Sequence edits to a minibinder against a DUF6036 domain-containing protein

The target was a DUF6036 domain-containing protein from Planctomycetota, or possibly one domain of it.

Target sequence: MKLDSHALTVIDALLAEEIPFLVVGSYSSNVYGIPRSTKDADLVIELRDKSVLSLNKHLPQSFHLDPQLRIETATGTTRNVISIDGTAFLIELFRLSQDPHDQERFHRRIKATVEGRDVWIPTAEDVVITKLRWAYHLARSKDIDDVRNVLALRQTRLDWDYLHRWTLEHGTEELLAEVMMDVPPPEALNELS

Starting sequence of the 92-residue binder: MELEEFERGGLRHLRAIIEVPPNTFRKLQRAIKRFRRLMKEYEELGARLEASMLEQPDNSIITMTLIYSPAREEGARELFDELVQVLRDVFE

Predicted complex (target, then binder):
Amino acid sequence: MKLDSHALTVIDALLAEEIPFLVVGSYSSNVYGIPRSTKDADLVIELRDKSVLSLNKHLPQSFHLDPQLRIETATGTTRNVISIDGTAFLIELFRLSQDPHDQERFHRRIKATVEGRDVWIPTAEDVVITKLRWAYHLARSKDIDDVRNVLALRQTRLDWDYLHRWTLEHGTEELLAEVMMDVPPPEALNELS
Amino acid sequence: MELEEFERGGLRHLRAIIEVPPNTFRKLQRAIKRFRRLMKEYEELGARLEASMLEQPDNSIITMTLIYSPAREEGARELFDELVQVLRDVFE
Repeated sequence: MKLDSHALTVIDALLAEEIPFLVVGSYSSNVYGIPRSTKDADLVIELRDKSVLSLNKHLPQSFHLDPQLRIETATGTTRNVISIDGTAFLIELFRLSQDPHDQERFHRRIKATVEGRDVWIPTAEDVVITKLRWAYHLARSKDIDDVRNVLALRQTRLDWDYLHRWTLEHGTEELLAEVMMDVPPPEALNELS
Repeated sequence: MELEEFERGGLRHLRAIIEVPPNTFRKLQRAIKRFRRLMKEYEELGARLEASMLEQPDNSIITMTLIYSPAREEGARELFDELVQVLRDVFE
């Protein structure tokens, strides 16, 4: 797994403050699918009693944490944005919500080591579940491509009972079935790997 | 709670500004959930709801703004009154 150096700087700040976090977005799907380049980093954080402002003492002066928590009223997501002098690369810090799947994904997160850091990522199943949810509500074609790639590489290793439970809950069963129609059968996957 | 109204770019803005104690994120989540339940009313008005929270050491400031066409003034004011009541119910 490869992360942008700016994202690692923010992860170091989170680790120093002992703030639990989860790498999400395209970095997380790159772990399980076919890697693609990305120009931002998305992290879910669990602040508990801490202020997001506590990160400031661990960030270089070129990093600017906007204290304004942005609220997307259509989805209910909330985030703080970190911008960095000299680049358009953004780090978005999403607050862990009370949504049942957001909670389950966070609790199921797995630890990886990236350039000597502890980094937490979602399971492959939770990447699929989350991206189907976003694609269904936001019509994001790159999320569908990410799901297709994860399924193409891992479909025989996934917990399908878990996947079907959450896609049923989210109303994304039909979308999952449509994406699966584009995934090569297992025999073809052996030829690709 | 402070209420403002203004016009910008041909659109009307109704804004509520409320100062809340620190550690209010769970209350904010409850308010957001209620705002989302009102989404059909936003769609019917062609309106947009913007919200944010400025985090400060001693308090936080929540800003909520309803943005709409002047042609929809009566419906938008009724919706804004409902949204303000959500903030009162959750934070007051």

All structures and binding outcomes described here were computed predictions, and none was measured in an experiment.

The first design carried Met39Arg, and the prediction was that binding went up. Met39, in the binder's first helix, had made no consistent contact with the target. The arginine lay against target Ala74 and formed a hydrogen bond to its backbone. A long side chain ending in hydrogen-bond donors is well suited to reaching the exposed backbone of a loop, which probably accounted for the gain. This design became the template, the sequence on which further edits were made.

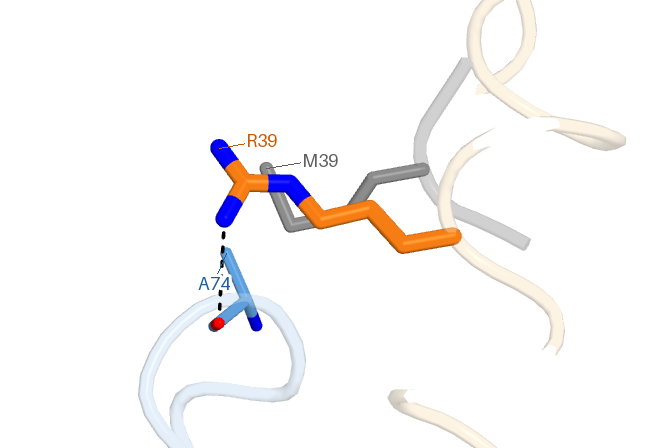
Met39Arg near target Ala74, with the old side chain in gray, the new one in orange and target residues in blue. These views use one predicted model apiece and draw its polar contacts as dashes; the text goes by what most predictions agree on, which may be fewer bonds.

In silico, the affinity of Ile32Phe/Leu54Phe fell far below that of the template. In the first helix, binder Ile32 had rested against target Ile71 and Gly76, whereas the phenylalanine met Ile71 and Thr73. Position 54, in the binder's third strand, touched target Pro67 and Gln68 as either leucine or phenylalanine. A rigid ring may have fitted poorly where the isoleucine had sat, but the loss could not be assigned to either edit alone.

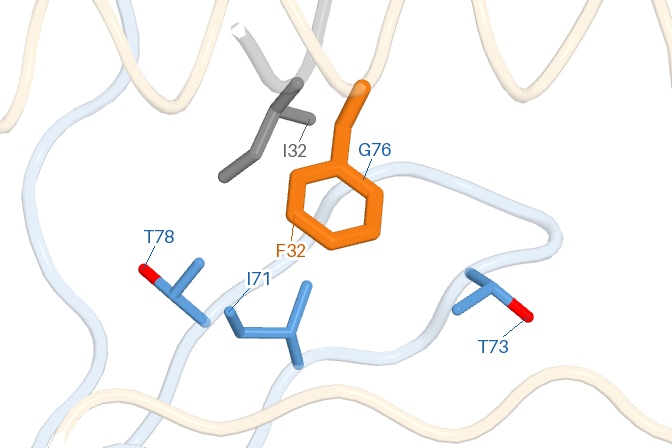
Ile32Phe with target Ile71, Thr73, Gly76 and Thr78.

Judged against the template, Leu28Met/Ser52Glu had a looser predicted hold on the target. Methionine at helix position 28 kept the leucine's contact with target Ile71. In the third strand, binder Ser52 had hydrogen-bonded to target Gln68, and the longer glutamate stayed beside that residue without making the bond. A hydrogen bond appeared between binder Tyr42 and target Thr73, but the design still declined. The lost serine bond was a plausible cause, although the methionine may also have contributed.

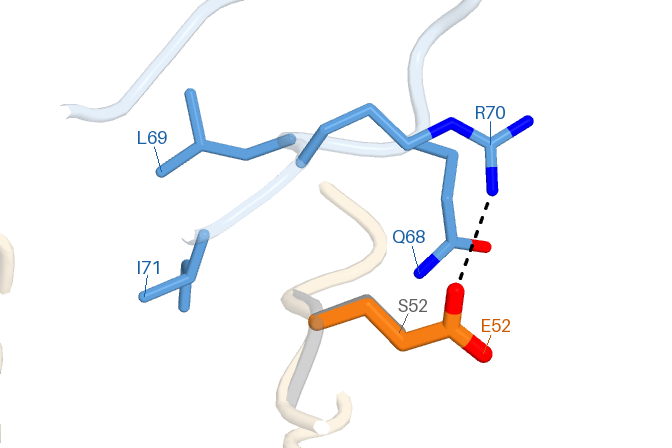
Ser52Glu with target Gln68, Leu69, Arg70 and Ile71.

There was reason to expect that Leu49Tyr/Ser52Tyr weakened binding. Binder Leu49, in the third strand, had touched target Thr73 and hydrogen-bonded to it through its own backbone, and the tyrosine kept only the touch. Tyr52 spread across target Gln68 and Arg70 but lacked the serine's hydrogen bond. Elsewhere, binder Arg39 lost both its bond and its packing with target Ala74. The added aromatic surface apparently did not make up for these losses.

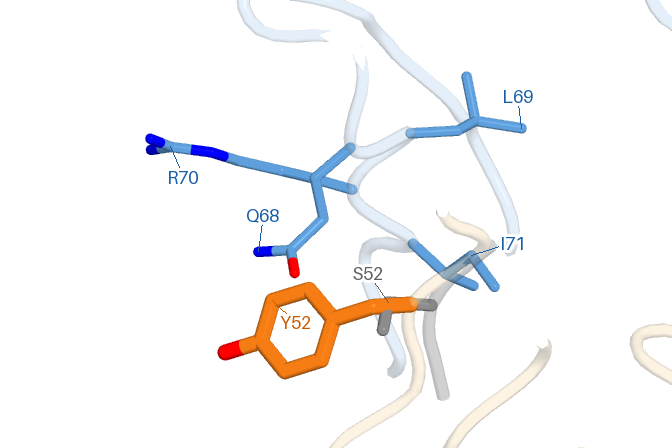
Ser52Tyr with target Gln68, Leu69, Arg70 and Ile71.

For Thr24Ser/Glu55Val, the computed call was that binding rose. Binder loop position 24 made no lasting contact with either side chain. Glu55, in the loop after the third strand, had formed a salt bridge with target Arg95 and a backbone-to-backbone hydrogen bond with target Pro67. Valine gave up the salt bridge, kept the backbone bond and settled against Val52 and Leu53 of a target helix. Binder Pro57 also came to rest on target Leu53. Covering this hydrophobic patch was probably worth more than the charge pair, though Glu55Val was not tested alone. Both edits joined Met39Arg in the new template.

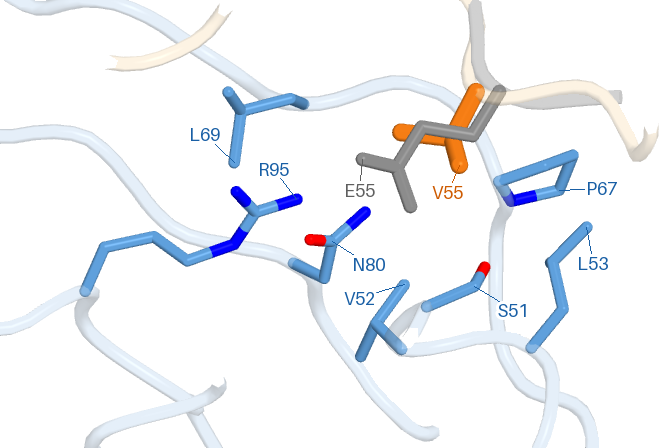
Glu55Val with nearby target residues, including Val52, Leu53, Pro67 and Arg95.

The modelled affinity of Tyr42Trp was on par with that of the template. Binder Tyr42, in the first helix, had only grazed target Thr73. The larger indole made fuller contact with it, and binder Gln29 gained a hydrogen bond to the backbone of target Leu96. These additions brought no clear benefit, and the tyrosine was retained.

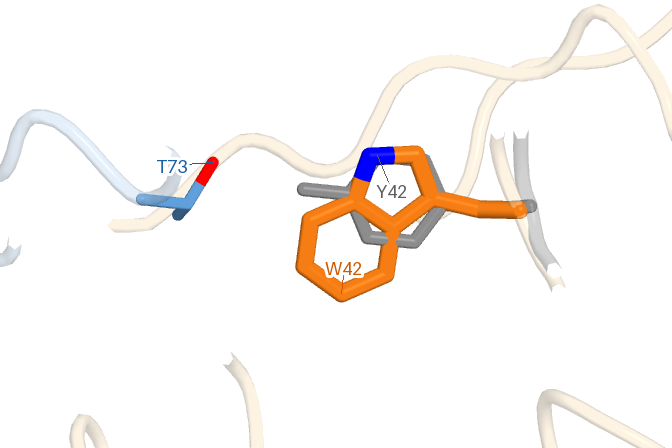
Tyr42Trp beside target Thr73.

Compared with the template, Ala51Phe/Gln56Tyr was predicted to hold the target far more loosely. Binder Ala51, in the third strand, had sat against target Ile71, while loop residue Gln56 had merely brushed target Leu53. The edited binder could not be placed on the target with confidence, so no new contacts could be described. A phenyl ring may have been too large for the space occupied by the alanine's methyl group, but this design could not separate that effect from the tyrosine's.

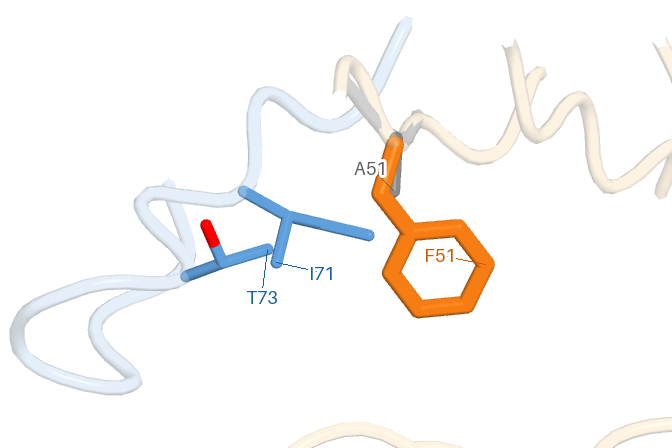
Ala51Phe with target Ile71 and Thr73.

Gln56Ala was expected to make binding weaker. Like the glutamine, alanine at this binder loop position had only marginal contact with target Leu53, so the contacts did not explain the decline.

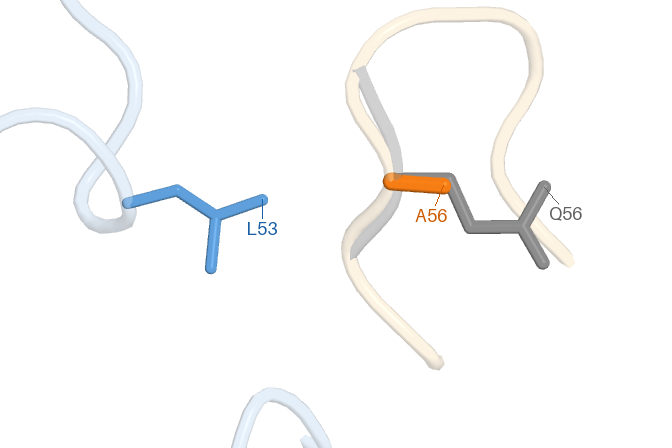
Gln56Ala near target Leu53.

The prediction for Arg36Glu/Pro57Gln was that binding went down. From the first helix, binder Arg36 had hydrogen-bonded to the backbone of target Ala74 and Thr75 and had lain along Thr75. Glutamate lost these interactions and bonded to the backbone of target Gly76 instead. A carboxylate cannot donate hydrogen bonds to backbone carbonyls as arginine can, which may have mattered at this loop. Meanwhile, Gln57 made only glancing contact with target Leu53, where the proline had been well seated. Either change could have caused the loss.

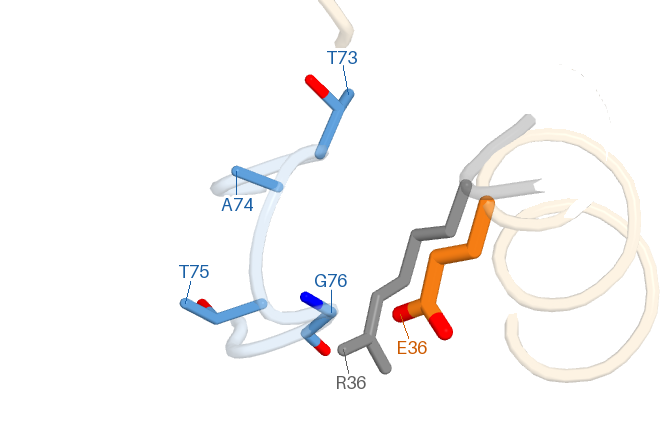
Arg36Glu with target Thr73, Ala74, Thr75 and Gly76.

In silico, the affinity of Met53Asn declined relative to the template. At this position in the third strand, asparagine kept both the backbone-to-backbone hydrogen bond and the contact with target Leu69. Binder Gln29 gained a bond to the backbone of target Leu96, but binder Val55 lost contact with target Val52. A short polar amide was probably a poorer neighbor for the leucine than methionine's long nonpolar chain, suggesting that backbone pairing was only part of this position's contribution.

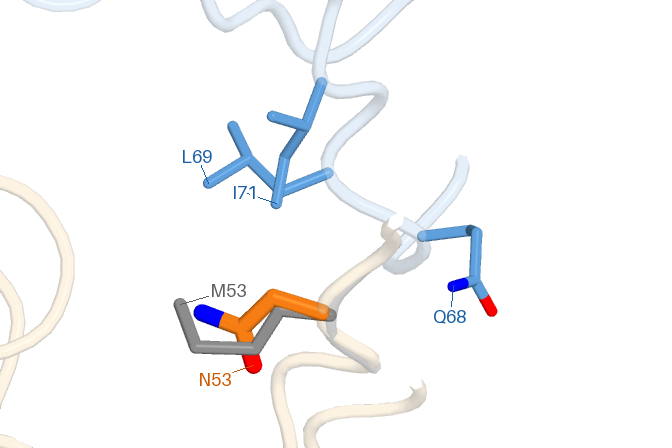
Met53Asn with target Gln68, Leu69 and Ile71.

Judged against the template, the modelled grip of Arg39Pro/Ser52Phe was looser. Binder Arg39 had leaned on target Ala74, whereas proline made no stable contact and may also have distorted the helix. Phe52, like the earlier tyrosine, lay over target Gln68 and Arg70 without the hydrogen bond to Gln68. Every replacement of Ser52 had thus lost that bond in a design that fared worse, though always alongside another edit.

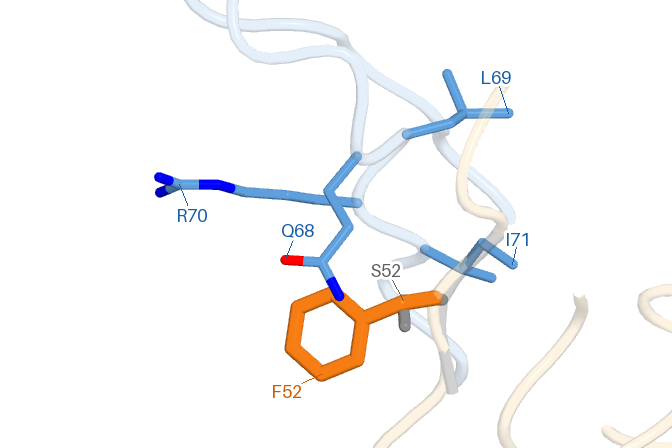
Ser52Phe with target Gln68, Leu69, Arg70 and Ile71.

There was reason to expect weaker binding from Arg36Tyr/Leu54Met. Binder Tyr36 touched target Ala74 but lost the arginine's hydrogen bonds to the loop backbone and its contact with Thr75. Met54 kept the leucine's contacts with target Pro67 and Gln68. The visible losses therefore lay at position 36, as they partly had with glutamate, although an effect of the methionine could not be excluded.

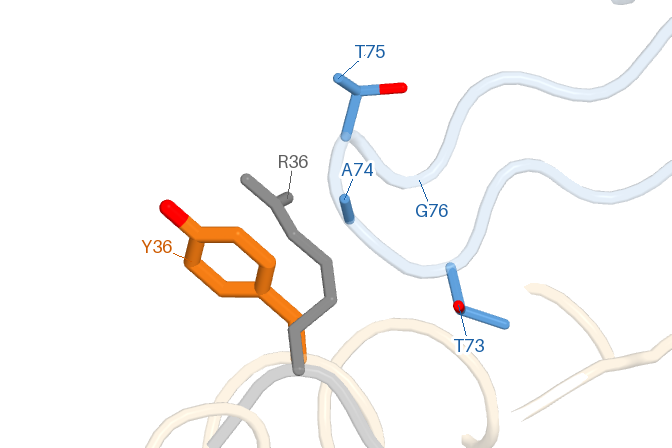
Arg36Tyr with target Thr73, Ala74, Thr75 and Gly76.

For Tyr42Ile/Gln56Asp, the computed call was a drop in binding. Isoleucine at binder position 42 lost the tyrosine's slight contact with target Thr73, and Asp56 remained at the fringe of target Leu53. Neighboring binder Pro57 no longer rested on that leucine. The short, charged aspartate may have shifted the loop away from the hydrophobic patch, but the two edits were not separated.

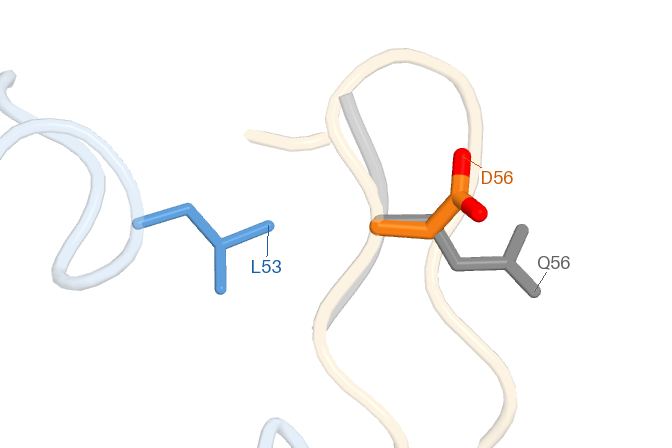
Gln56Asp near target Leu53.

The modelled affinity of Ala51Val/Met53Phe fell far short of the template's. Both edits lay in the third strand, where binder Ala51 had faced target Ile71 and binder Met53 had paired with target Leu69. No reliable arrangement of the complex was obtained. Enlarging both side chains may have kept the binder's strand from lying close to the target's, though either edit alone might have been enough.

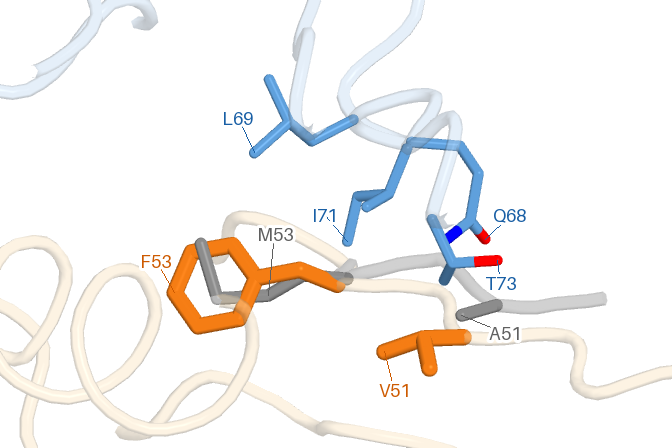
Met53Phe and Ala51Val with target Gln68, Leu69, Ile71 and Thr73.

Relative to the template, the predicted hold of Arg26Glu was neither firmer nor looser. Binder Arg26, early in the first helix, had scarcely reached target Gln98, and glutamate made no persistent contact. Tolerance of a charge reversal suggested that this position contributed little, and the edit was not carried forward.

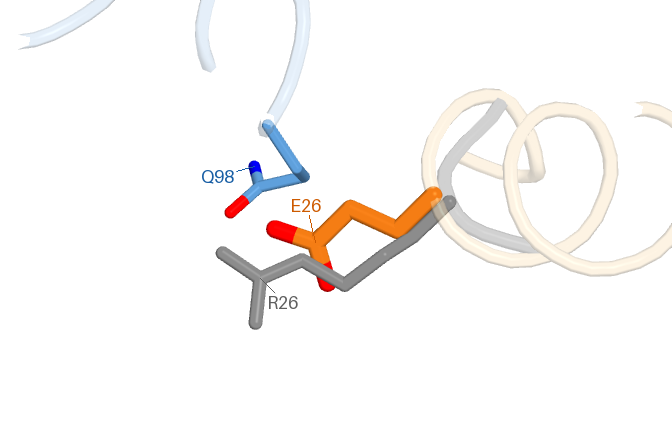
Arg26Glu near target Gln98.

Gln56Arg was expected to leave binding about the same. The arginine, like glutamine, only skimmed target Leu53, and the template was kept. Long polar side chains thus seemed interchangeable at binder position 56 while alanine fared worse, a difference that may have reflected the loop's conformation more than any direct contact.

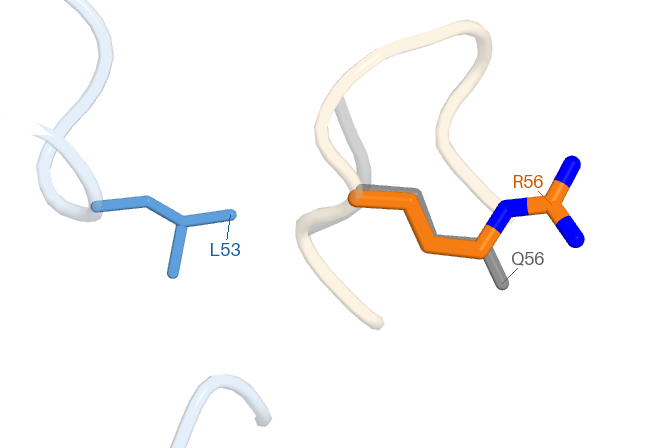
Gln56Arg near target Leu53.

The prediction for Ala51Val was that binding went sharply down. Binder Val51 kept the alanine's contact with target Ile71 and also reached Thr73. Despite the added contact, the branched side chain probably crowded a site with room for little more than a methyl group. This single edit showed that enlarging position 51 was enough for a large predicted loss, consistent with both earlier designs that had enlarged it.

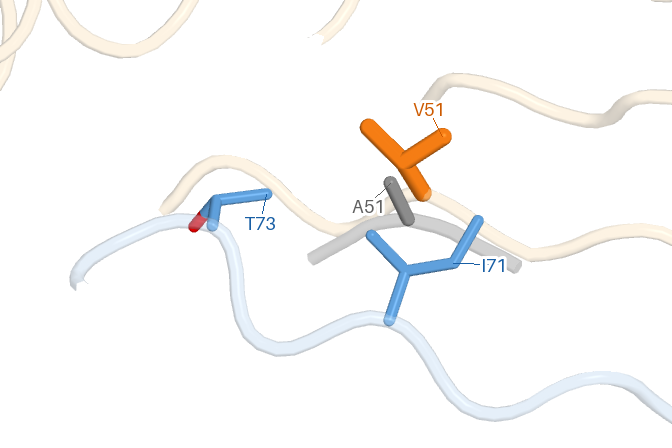
Ala51Val with target Ile71 and Thr73.

The best design overall was Thr24Ser/Met39Arg/Glu55Val. It was predicted to bind far better than the starting binder, and its interface was modelled with confidence.

Final sequence: MELEEFERGGLRHLRAIIEVPPNSFRKLQRAIKRFRRLRKEYEELGARLEASMLVQPDNSIITMTLIYSPAREEGARELFDELVQVLRDVFE

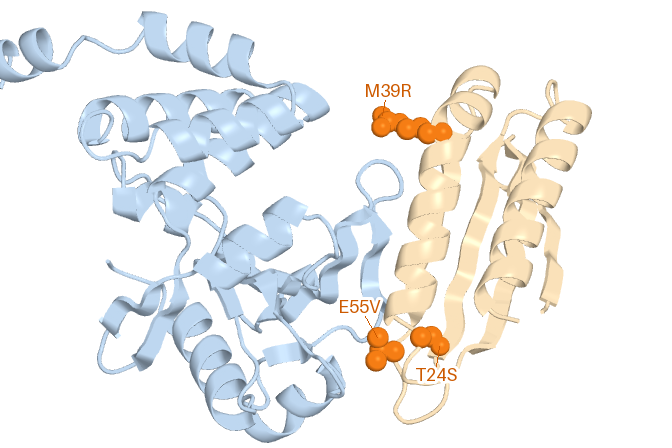
The final complex, with the target in pale blue, the binder in pale orange and the side chains that differ from the start as orange spheres.

Taken together, the predictions favored a binder whose third strand lay close along target residues Pro67 to Thr73, secured by backbone hydrogen bonds from binder Leu49, Met53 and Val55. The clearest side-chain preferences were for a very small residue at position 51, facing target Ile71, and for nonpolar methionine over asparagine at 53, beside target Leu69. Paired edits suggested, less firmly, keeping serine at 52 to bond with target Gln68, and leucine at 49 and 54. Beyond the strand, binder Val55 and Pro57 covered the hydrophobic patch of target Val52 and Leu53, which appeared preferable to a salt bridge with target Arg95.

On the binder's first helix, the favored design kept nonpolar Leu28 and Ile32 against target Ile71, along with Phe25, which was never varied, against target Leu69, Thr78 and Arg95. Arginines at 36 and 39 suited the target loop at Ala74 and Thr75. Arg26Glu, Tyr42Trp and Gln56Arg were tolerated without benefit. The predictions argued most strongly against added bulk at position 51, and also against shortening Gln56. They disfavored designs that placed aromatic rings at the other strand contacts or at position 32, or that gave up the hydrogen bonds of Arg36 or Ser52.